Q: The target is ABC-three component system middle component 6 from Marinobacter, possibly just one domain of it: MLLPSKSTRSSESIFCIASFVCNYIKDEEKTFDDVLEYLAEEYPKRVGVESLVLVFDFLYIIGKIEVSGDSFRIKL

The starting binder is an antibody Fv: VH: EVQLQQSGAELVKPGASVKLSCKASGYTSTDYAIYWVKQRPGQGPEWIGEIDIEDGETKFNEKFKSKATLTVDKSSSTAYIQLSSLTSEDSAVYYCSSNEEDDTYSSIFFYWGQGTTLTVSS VL: DVVMTQTPKFLLVSAGDRVTITCKASQSVLMRLAWYQQKPGQSPKLLIYYAFLRFTGVPDRFTGSGYGTDFTFTISAVQAEDLAVYFCQQSSGGTVTFGGGTKLEIK

Computed backbone of the complex, before any changes:
């Protein structure tokens, strides 16, 4: 059985990246690429596409963000 | 640049078995997977299964679990699919596909082989 | 299994037209949706992954949107070389399923 765990980041890394994302989009919705570029400039470690997808999945599942077209915003 | 090279077309009789190959190049490690896809004319693709190149672990679409056997030769970076007890329903193009190195287990089909046409005919 | 319902099955359009293709998943796949182009006699090629991201070398007239169950693929101004079948594909939950495809023809 193939296990997906090889690509999973620790929960602490996901929470840390999530806080940066929420702070960045709190006042204005942003696209996935906008957030990826922001993290490349502002986050102290490299954040790849797969890691950011996990962050958005987490934020969406807990009800923190919503999607509008191709953009993400904080769900109040 | 990742490239996938598949073996040539096959013409086989009902009841036989066939083994198709997919050779990968352009990866910097063995931490990737090869996906297999069946496509009949005029139909959408069907996922058959996948095999991890590093450890040979497999995952199957249940529809194909008794039809297909997936193997890998890690030293040559070559994946194989063996199809058994062939019928006319197995006539299709068979594709191999693979992931991006930065996205190891997403099951997104970033790279595709050229396809191998299998014809099962009496 | 997640069922992907892709519409329309067939489009006949003029060059320069805007094309919209949709896929609806029977349950949420979050953003794990990809779009492929398959030209006659060729292997599929990845266009869009994670619902929104354009793969390397894909022209910007190809875009994707959606999240969860409802996804849209758009060609903003169709060109003659866009004649192909287009498929969506989900990979959530450890299985892979494809939409039934949309054949795009240009007059």

Where do they meet?

A: All structures and outcomes here are computed, not measured. The site spans the target's helical Phe32, Val49, Glu50, Val53, Leu54, Phe56, Asp57, Tyr60 and Ile61, strand residues Val67 and Phe72, and loop residues Gly69 and Asp70. CDR-L1, CDR-L2 and framework L:Tyr67 cover most of it, while CDR-H3 lies beside Glu50. H: and L: mark the binder's heavy and light chains, each numbered sequentially; unprefixed residues are the target's. Each design modifies the incumbent, the best so far.

Q: H:Thr104 in CDR-H3 grazes Glu50. Does H:T104S weaken or strengthen predicted binding?

A: Neither; it holds about steady, and the incumbent stays. Serine also grazes Glu50, and H:Tyr105 now rests against that glutamate. The lost methyl apparently contributes little.

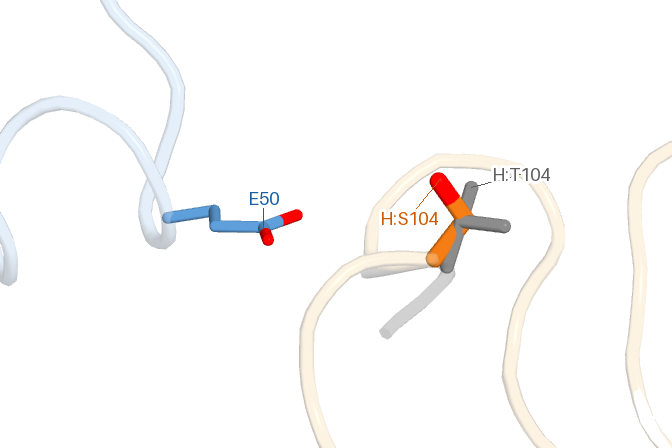
H:T104S near Glu50, with the old side chain gray, the new one orange and target residues blue. Only one of the repeated predictions is pictured each time, with dashes for its possible hydrogen bonds; the description keeps to bonds found in a majority of the models.

Q: H:Asp102 brushes Glu50, and L:Arg32 in CDR-L1 forms a salt bridge with Asp57. Does H:D102E/L:R32H tend to improve or spoil modelled binding?

A: It improves it and becomes the incumbent. The pose shifts: H:Glu102 has no stable contact, L:His32 hydrogen-bonds to Asp57, and L:Tyr50 gains packing and a hydrogen bond with Glu50. The salt bridge seems dispensable, though neither substitution can be credited separately.

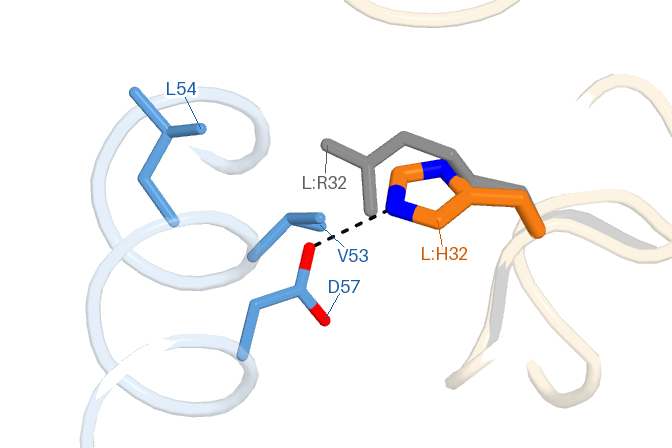
L:R32H with Val53, Leu54 and Asp57.

Q: H:Tyr105 lies against Leu54, its backbone hydrogen-bonding to Glu50. Classify predicted binding with H:Y105N as increased, decreased or unchanged.

A: Increased, so it carries forward. In a shifted pose, asparagine keeps both contacts and adds hydrogen bonds to Glu50's backbone and side chain. A compact amide probably suits this polar edge better than a ring.

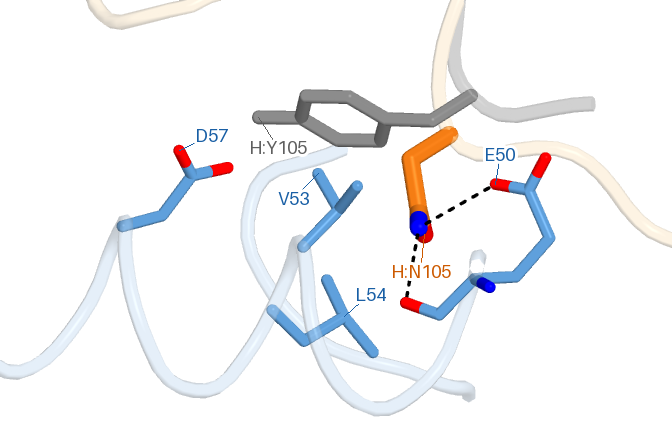
H:Y105N with Glu50, Val53, Leu54 and Asp57.

Q: L:Ser28 skims Tyr60; L:Leu30 contacts Asp57, Tyr60 and Ile61; L:Tyr50 covers Val49, Glu50 and Val53. Can L:S28T/L:L30M/L:Y50Q out-bind the incumbent?

A: No, it is predicted to fall far short, with no reliable placement. Changing two packing residues together may be too disruptive, but the blame cannot be divided.

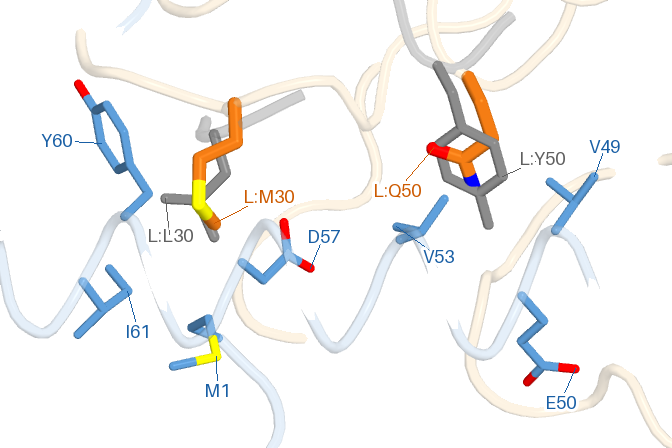
L:L30M and L:Y50Q with Val49, Glu50, Val53, Asp57, Tyr60 and Ile61.

Q: H:Glu101 has no lasting contact, H:Thr104 now leans on Glu50, and L:Phe52 in CDR-L2 meets Asp70 and Phe72. Does H:E101D/H:T104S/L:F52R weaken or strengthen binding?

A: It strengthens predicted binding, and all three are kept. Neither heavy-chain replacement holds the target, but L:Arg52 lies against Phe32 and Phe72, and L:Tyr67 reaches Phe56. The gain comes despite H:Asn105 losing its hydrogen bonds and H:Asp103 nearing the like-charged Glu50. Arginine's long, flat-ended side chain may suit the aromatic rings, though its effect isn't isolated.

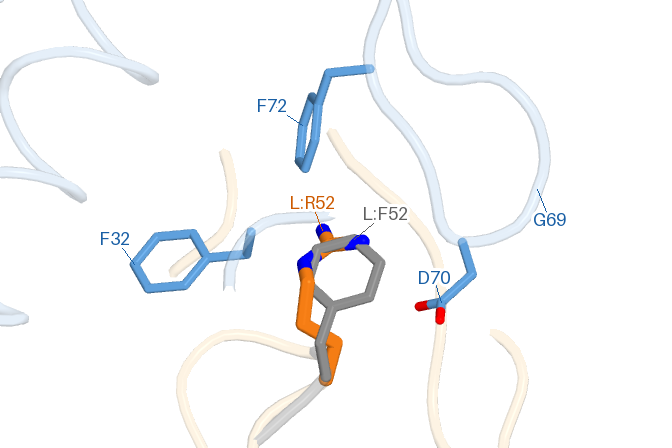
L:F52R with Phe32, Gly69, Asp70 and Phe72.

Q: L:Leu53 in CDR-L2 nestles against Phe32 and Val49. Does L:L53N improve or spoil modelled binding?

A: It spoils it badly and is dropped. Asparagine keeps only Val49, the pose moves, and L:Leu30 and L:Arg52 lose Ile61 and Phe72 respectively. An amide is probably a poor cover for this hydrophobic patch.

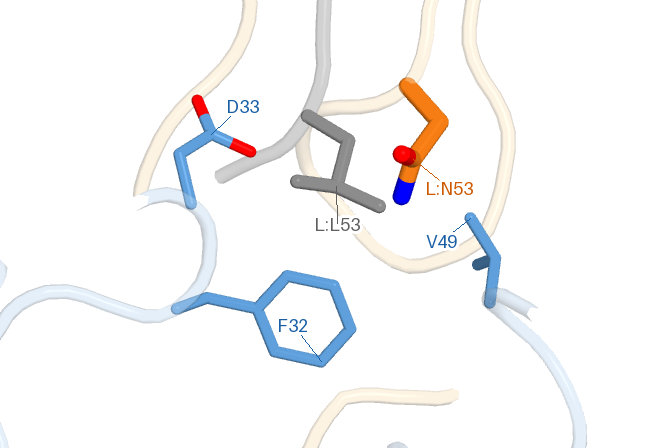
L:L53N with Phe32, Asp33 and Val49.

Q: H:Ser106 grazes Glu50, L:His32 bonds to Asp57, and L:Arg52 spans Phe32 and Phe72. How would you classify H:S106H/L:H32Y/L:R52V?

A: Predicted binding is sharply decreased. H:His106 makes no steady contact. L:Tyr32 keeps the Asp57 bond and packs against Val53 and Asp57, but L:Val52 reaches only Phe32, and L:Tyr67 loses its hydrogen bonds to the target's backbone. Those losses may outweigh the added packing.

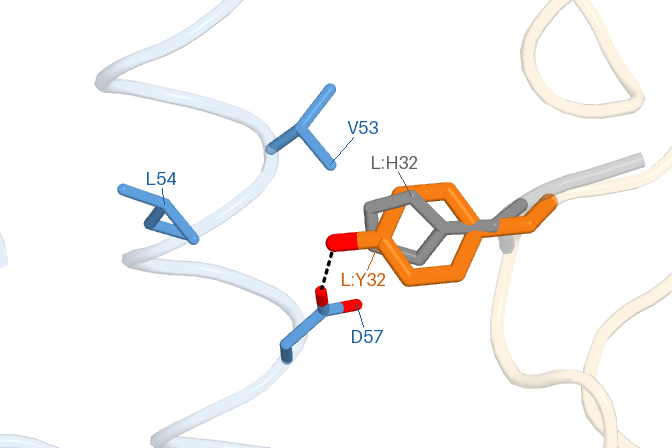
L:H32Y with Val53, Leu54 and Asp57.

Q: L:Leu30 sits on Asp57, Tyr60 and Ile61, and L:Leu53 on Phe32 and Val49. Can L:L30F/L:L53Y beat the incumbent?

A: No, its expected binding is far weaker. The pose shifts, putting L:Phe30 against Phe56, Asp57 and Phe72. L:Tyr53 keeps its partners and hydrogen-bonds to Asp33, yet L:Arg52 loses both phenylalanines. The larger rings seem to displace useful packing.

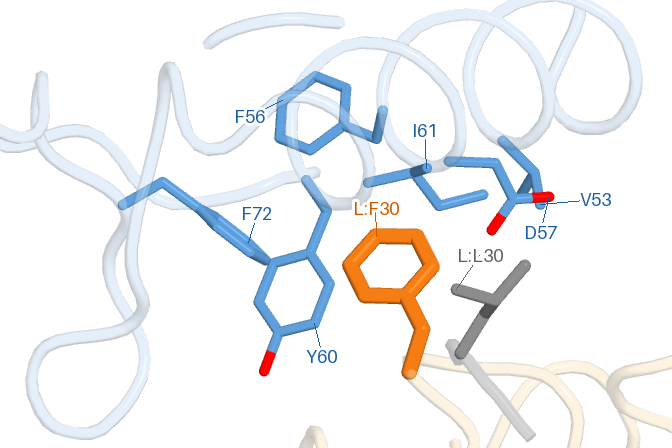
L:L30F with Val53, Phe56, Asp57, Tyr60, Ile61 and Phe72.

Q: L:Arg52 touches Phe32 and Phe72. Does L:R52S weaken or strengthen predicted binding?

A: It weakens it greatly. Serine holds nothing, L:Leu30 leaves Ile61, and L:Tyr67 leaves Phe56. This position probably needs enough reach to meet the rings and steady its neighbors.

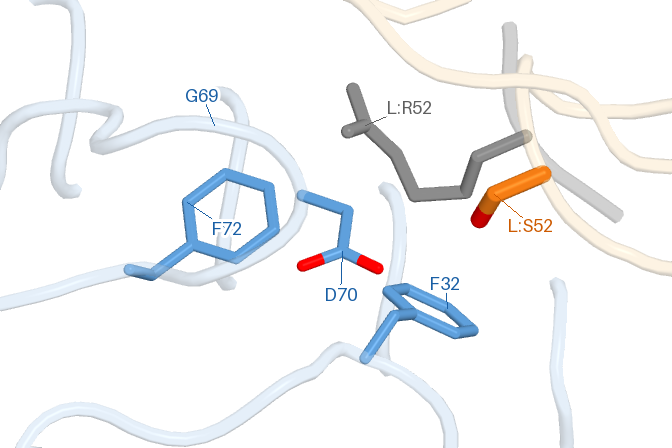
L:R52S with Phe32, Gly69, Asp70 and Phe72.

Q: L:Met31 in CDR-L1 fits among Phe32, Val53, Phe56 and Phe72. Does L:M31F tend to improve or spoil binding?

A: It is predicted to spoil it severely, leaving no trustworthy pose. A rigid ring may not fit where flexible methionine does, however hydrophobic the surroundings.

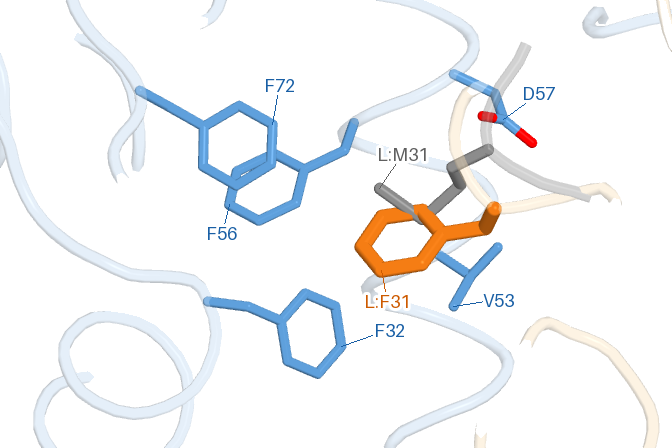
L:M31F with Phe32, Val53, Phe56, Asp57 and Phe72.

Q: H:Asp103 is near the like-charged Glu50, while L:Leu30 and L:Leu53 cover the Tyr60 and Phe32 patches. Classify H:D103Q/L:L30T/L:L53V.

A: Modelled binding is greatly decreased. H:Gln103 removes the like-charge pairing, and L:Thr30 hydrogen-bonds to Asp57 but loses Ile61. L:Val53 loses Phe32, and L:Arg52 trades Phe72 for a salt bridge with Asp70. Better electrostatics apparently cannot repay the lost packing.

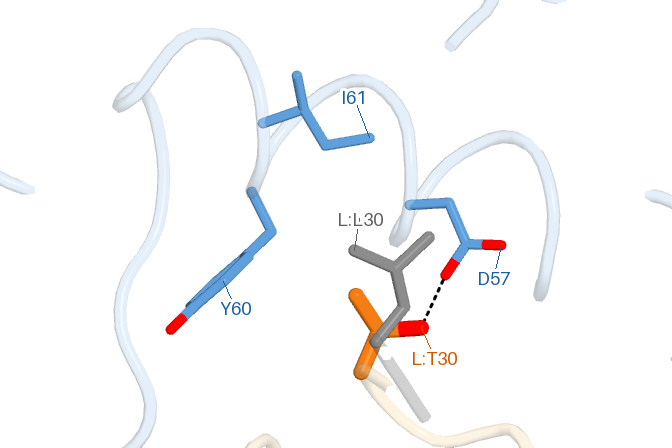
L:L30T with Asp57, Tyr60 and Ile61.

Q: H:Asp103 neighbors Glu50, L:Leu30 touches Asp57, Tyr60 and Ile61, and L:Met31 occupies the aromatic cluster. Can H:D103Y/L:L30A/L:M31F out-bind the incumbent?

A: No, it falls far short in the prediction, and its placement is uncertain. L:M31F does that alone, so little can be learned about the other two.

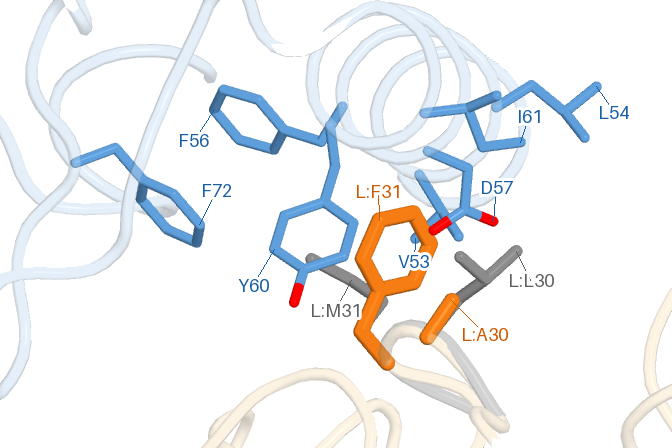
L:M31F and L:L30A laid onto the earlier design's pose, with Val53, Phe56, Asp57, Tyr60, Ile61 and Phe72.

Q: L:Arg52 and L:Leu53 share Phe32 and also touch Phe72 and Val49 respectively. Does L:R52D/L:L53E weaken or strengthen binding?

A: Predicted binding weakens drastically, with no dependable pose. Two carboxylates would plausibly pay to shed their water on a hydrophobic patch, and could be repelled by Asp33 and Asp70.

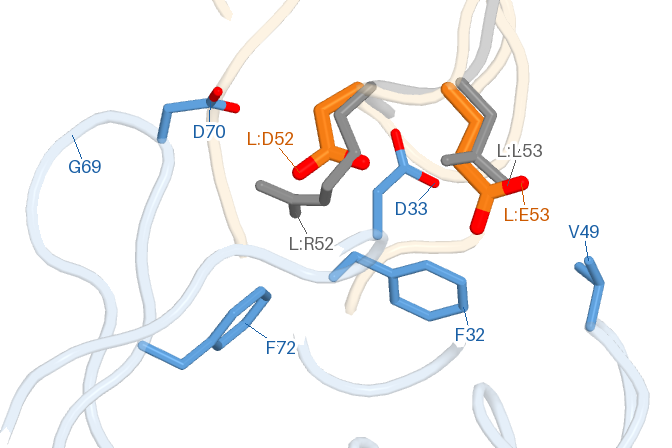
L:L53E and L:R52D laid onto the earlier design's pose, with Phe32, Asp33, Val49, Asp70 and Phe72.

Q: L:Met31 and L:Arg52 both meet Phe32 and Phe72, and L:His32 bonds to Asp57. Does L:M31I/L:H32K/L:R52F improve or spoil modelled binding?

A: It spoils it heavily, and no convincing pose emerges. Earlier incumbents tolerate L:Phe52 and a positive charge at L:32, so branched isoleucine is a suspect, though an unproven one.

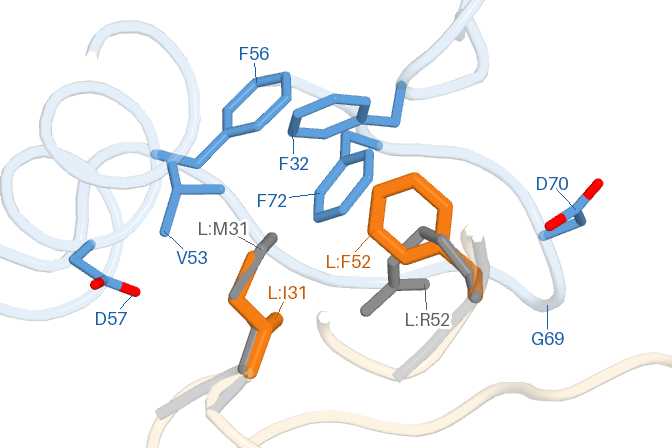
L:M31I and L:R52F laid onto the earlier design's pose, with Phe32, Val53, Phe56, Asp57, Asp70 and Phe72.

Q: L:Leu30 rests on Asp57, Tyr60 and Ile61. Is predicted binding increased, decreased or unchanged with L:L30H?

A: Decreased, by a lot. Histidine touches the same residues, but L:Arg52 loses both phenylalanines and L:Tyr67 its bond to Phe56's backbone. A flat ring may seat the light chain differently.

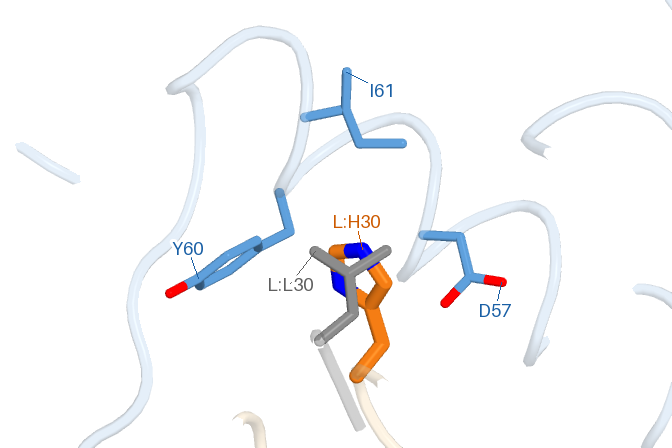
L:L30H with Asp57, Tyr60 and Ile61.

Q: With that leucine and its partners as the starting point, can L:L30F alone beat the incumbent?

A: No, it is expected to bind far more weakly. Phenylalanine retains the same partners, so the contacts don't explain the drop. Since polar and nonpolar rings both fare poorly, leucine's shape probably matters.

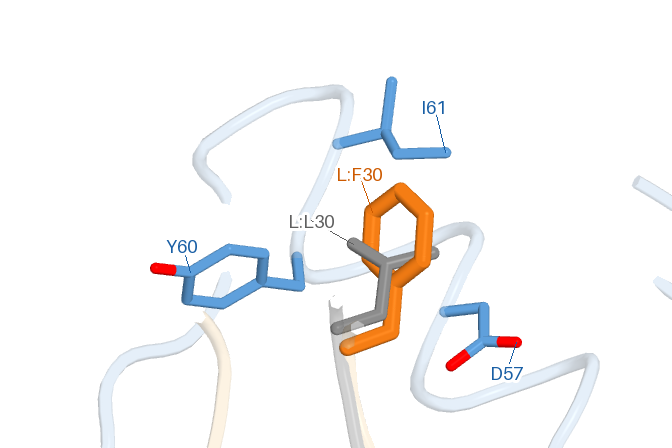
L:L30F with Asp57, Tyr60 and Ile61.

Q: H:Glu100 in CDR-H3 has no stable contact, and L:Met31 touches Phe32, Val53, Phe56 and Phe72. Does H:E100P/L:M31Q weaken or strengthen predicted binding?

A: It strengthens it, making a new incumbent. L:Gln31 gives up the phenylalanines but stays against Val53, hydrogen-bonding to its backbone and to Asp57. H:Asn105 regains hydrogen bonds to Glu50, and H:Asp101 replaces H:Asp103 near that charge. Glutamine offers methionine's slimness with a polar tip, while H:Pro100, still off the target, may stiffen the loop. Either could be responsible.

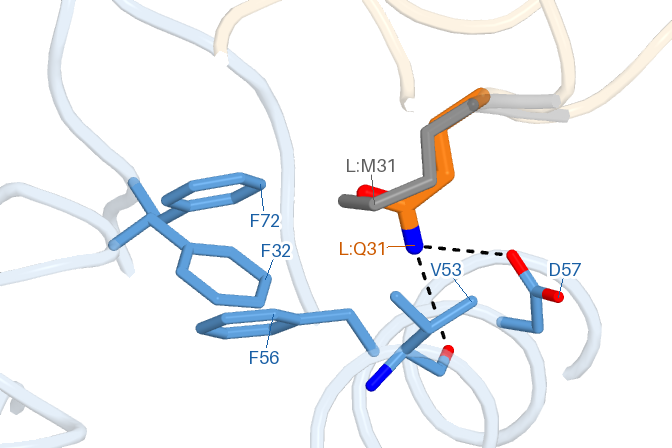
L:M31Q with Phe32, Val53, Phe56, Asp57 and Phe72.

Q: H:Ser104 skims Glu50, and L:Gln31 bonds to Val53's backbone and Asp57. Does H:S104P/L:Q31K improve or spoil binding?

A: It is predicted to spoil it badly, without a credible pose. Lysine may bury a charge where the amide fits, or proline may distort the loop beside H:Asn105.

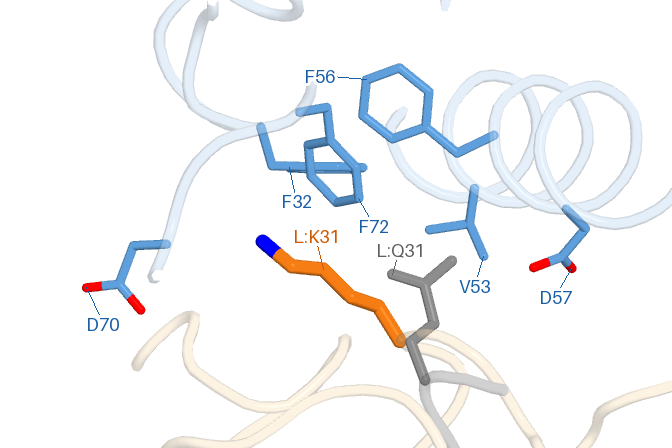
L:Q31K with Phe32, Val53, Phe56, Asp57, Asp70 and Phe72.

Q: Which design is best overall?

A: The one carrying H:E100P/H:E101D/H:D102E/H:T104S/H:Y105N and L:M31Q/L:R32H/L:F52R. It has a confidently modelled interface and far better predicted binding than the start: VH: EVQLQQSGAELVKPGASVKLSCKASGYTSTDYAIYWVKQRPGQGPEWIGEIDIEDGETKFNEKFKSKATLTVDKSSSTAYIQLSSLTSEDSAVYYCSSNPDEDSNSSIFFYWGQGTTLTVSS VL: DVVMTQTPKFLLVSAGDRVTITCKASQSVLQHLAWYQQKPGQSPKLLIYYARLRFTGVPDRFTGSGYGTDFTFTISAVQAEDLAVYFCQQSSGGTVTFGGGTKLEIK

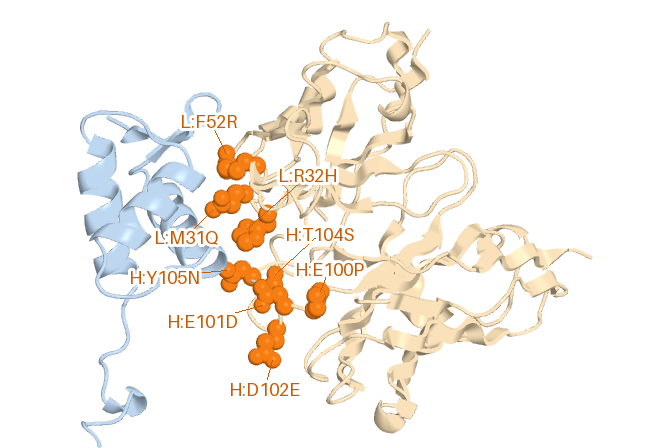
The final complex, with the target pale blue, the binder pale orange and side chains differing from the start as orange spheres.

Q: What does this target want from a binder?

A: The predictions favor close light-chain packing with neutral hydrogen-bonding groups at the acidic residues. Leucine suits L:30, against Tyr60 and Ile61, and L:53, against Phe32 and Val49. L:52 needs reach toward Phe72, which arginine supplies. L:Tyr50 covers Val49, Glu50 and Val53, while L:Tyr67, never varied, spans Phe56, Tyr60, Val67 and Phe72.

L:31 favors a slim, uncharged side chain, with glutamine joining L:His32 in bonding to Asp57. Asparagine at H:105 engages Glu50.

The predictions disfavor rings at L:30 or L:31, a short side chain at L:52, asparagine at L:53, paired acids at L:52 and L:53, and trading hydrophobic packing for a salt bridge.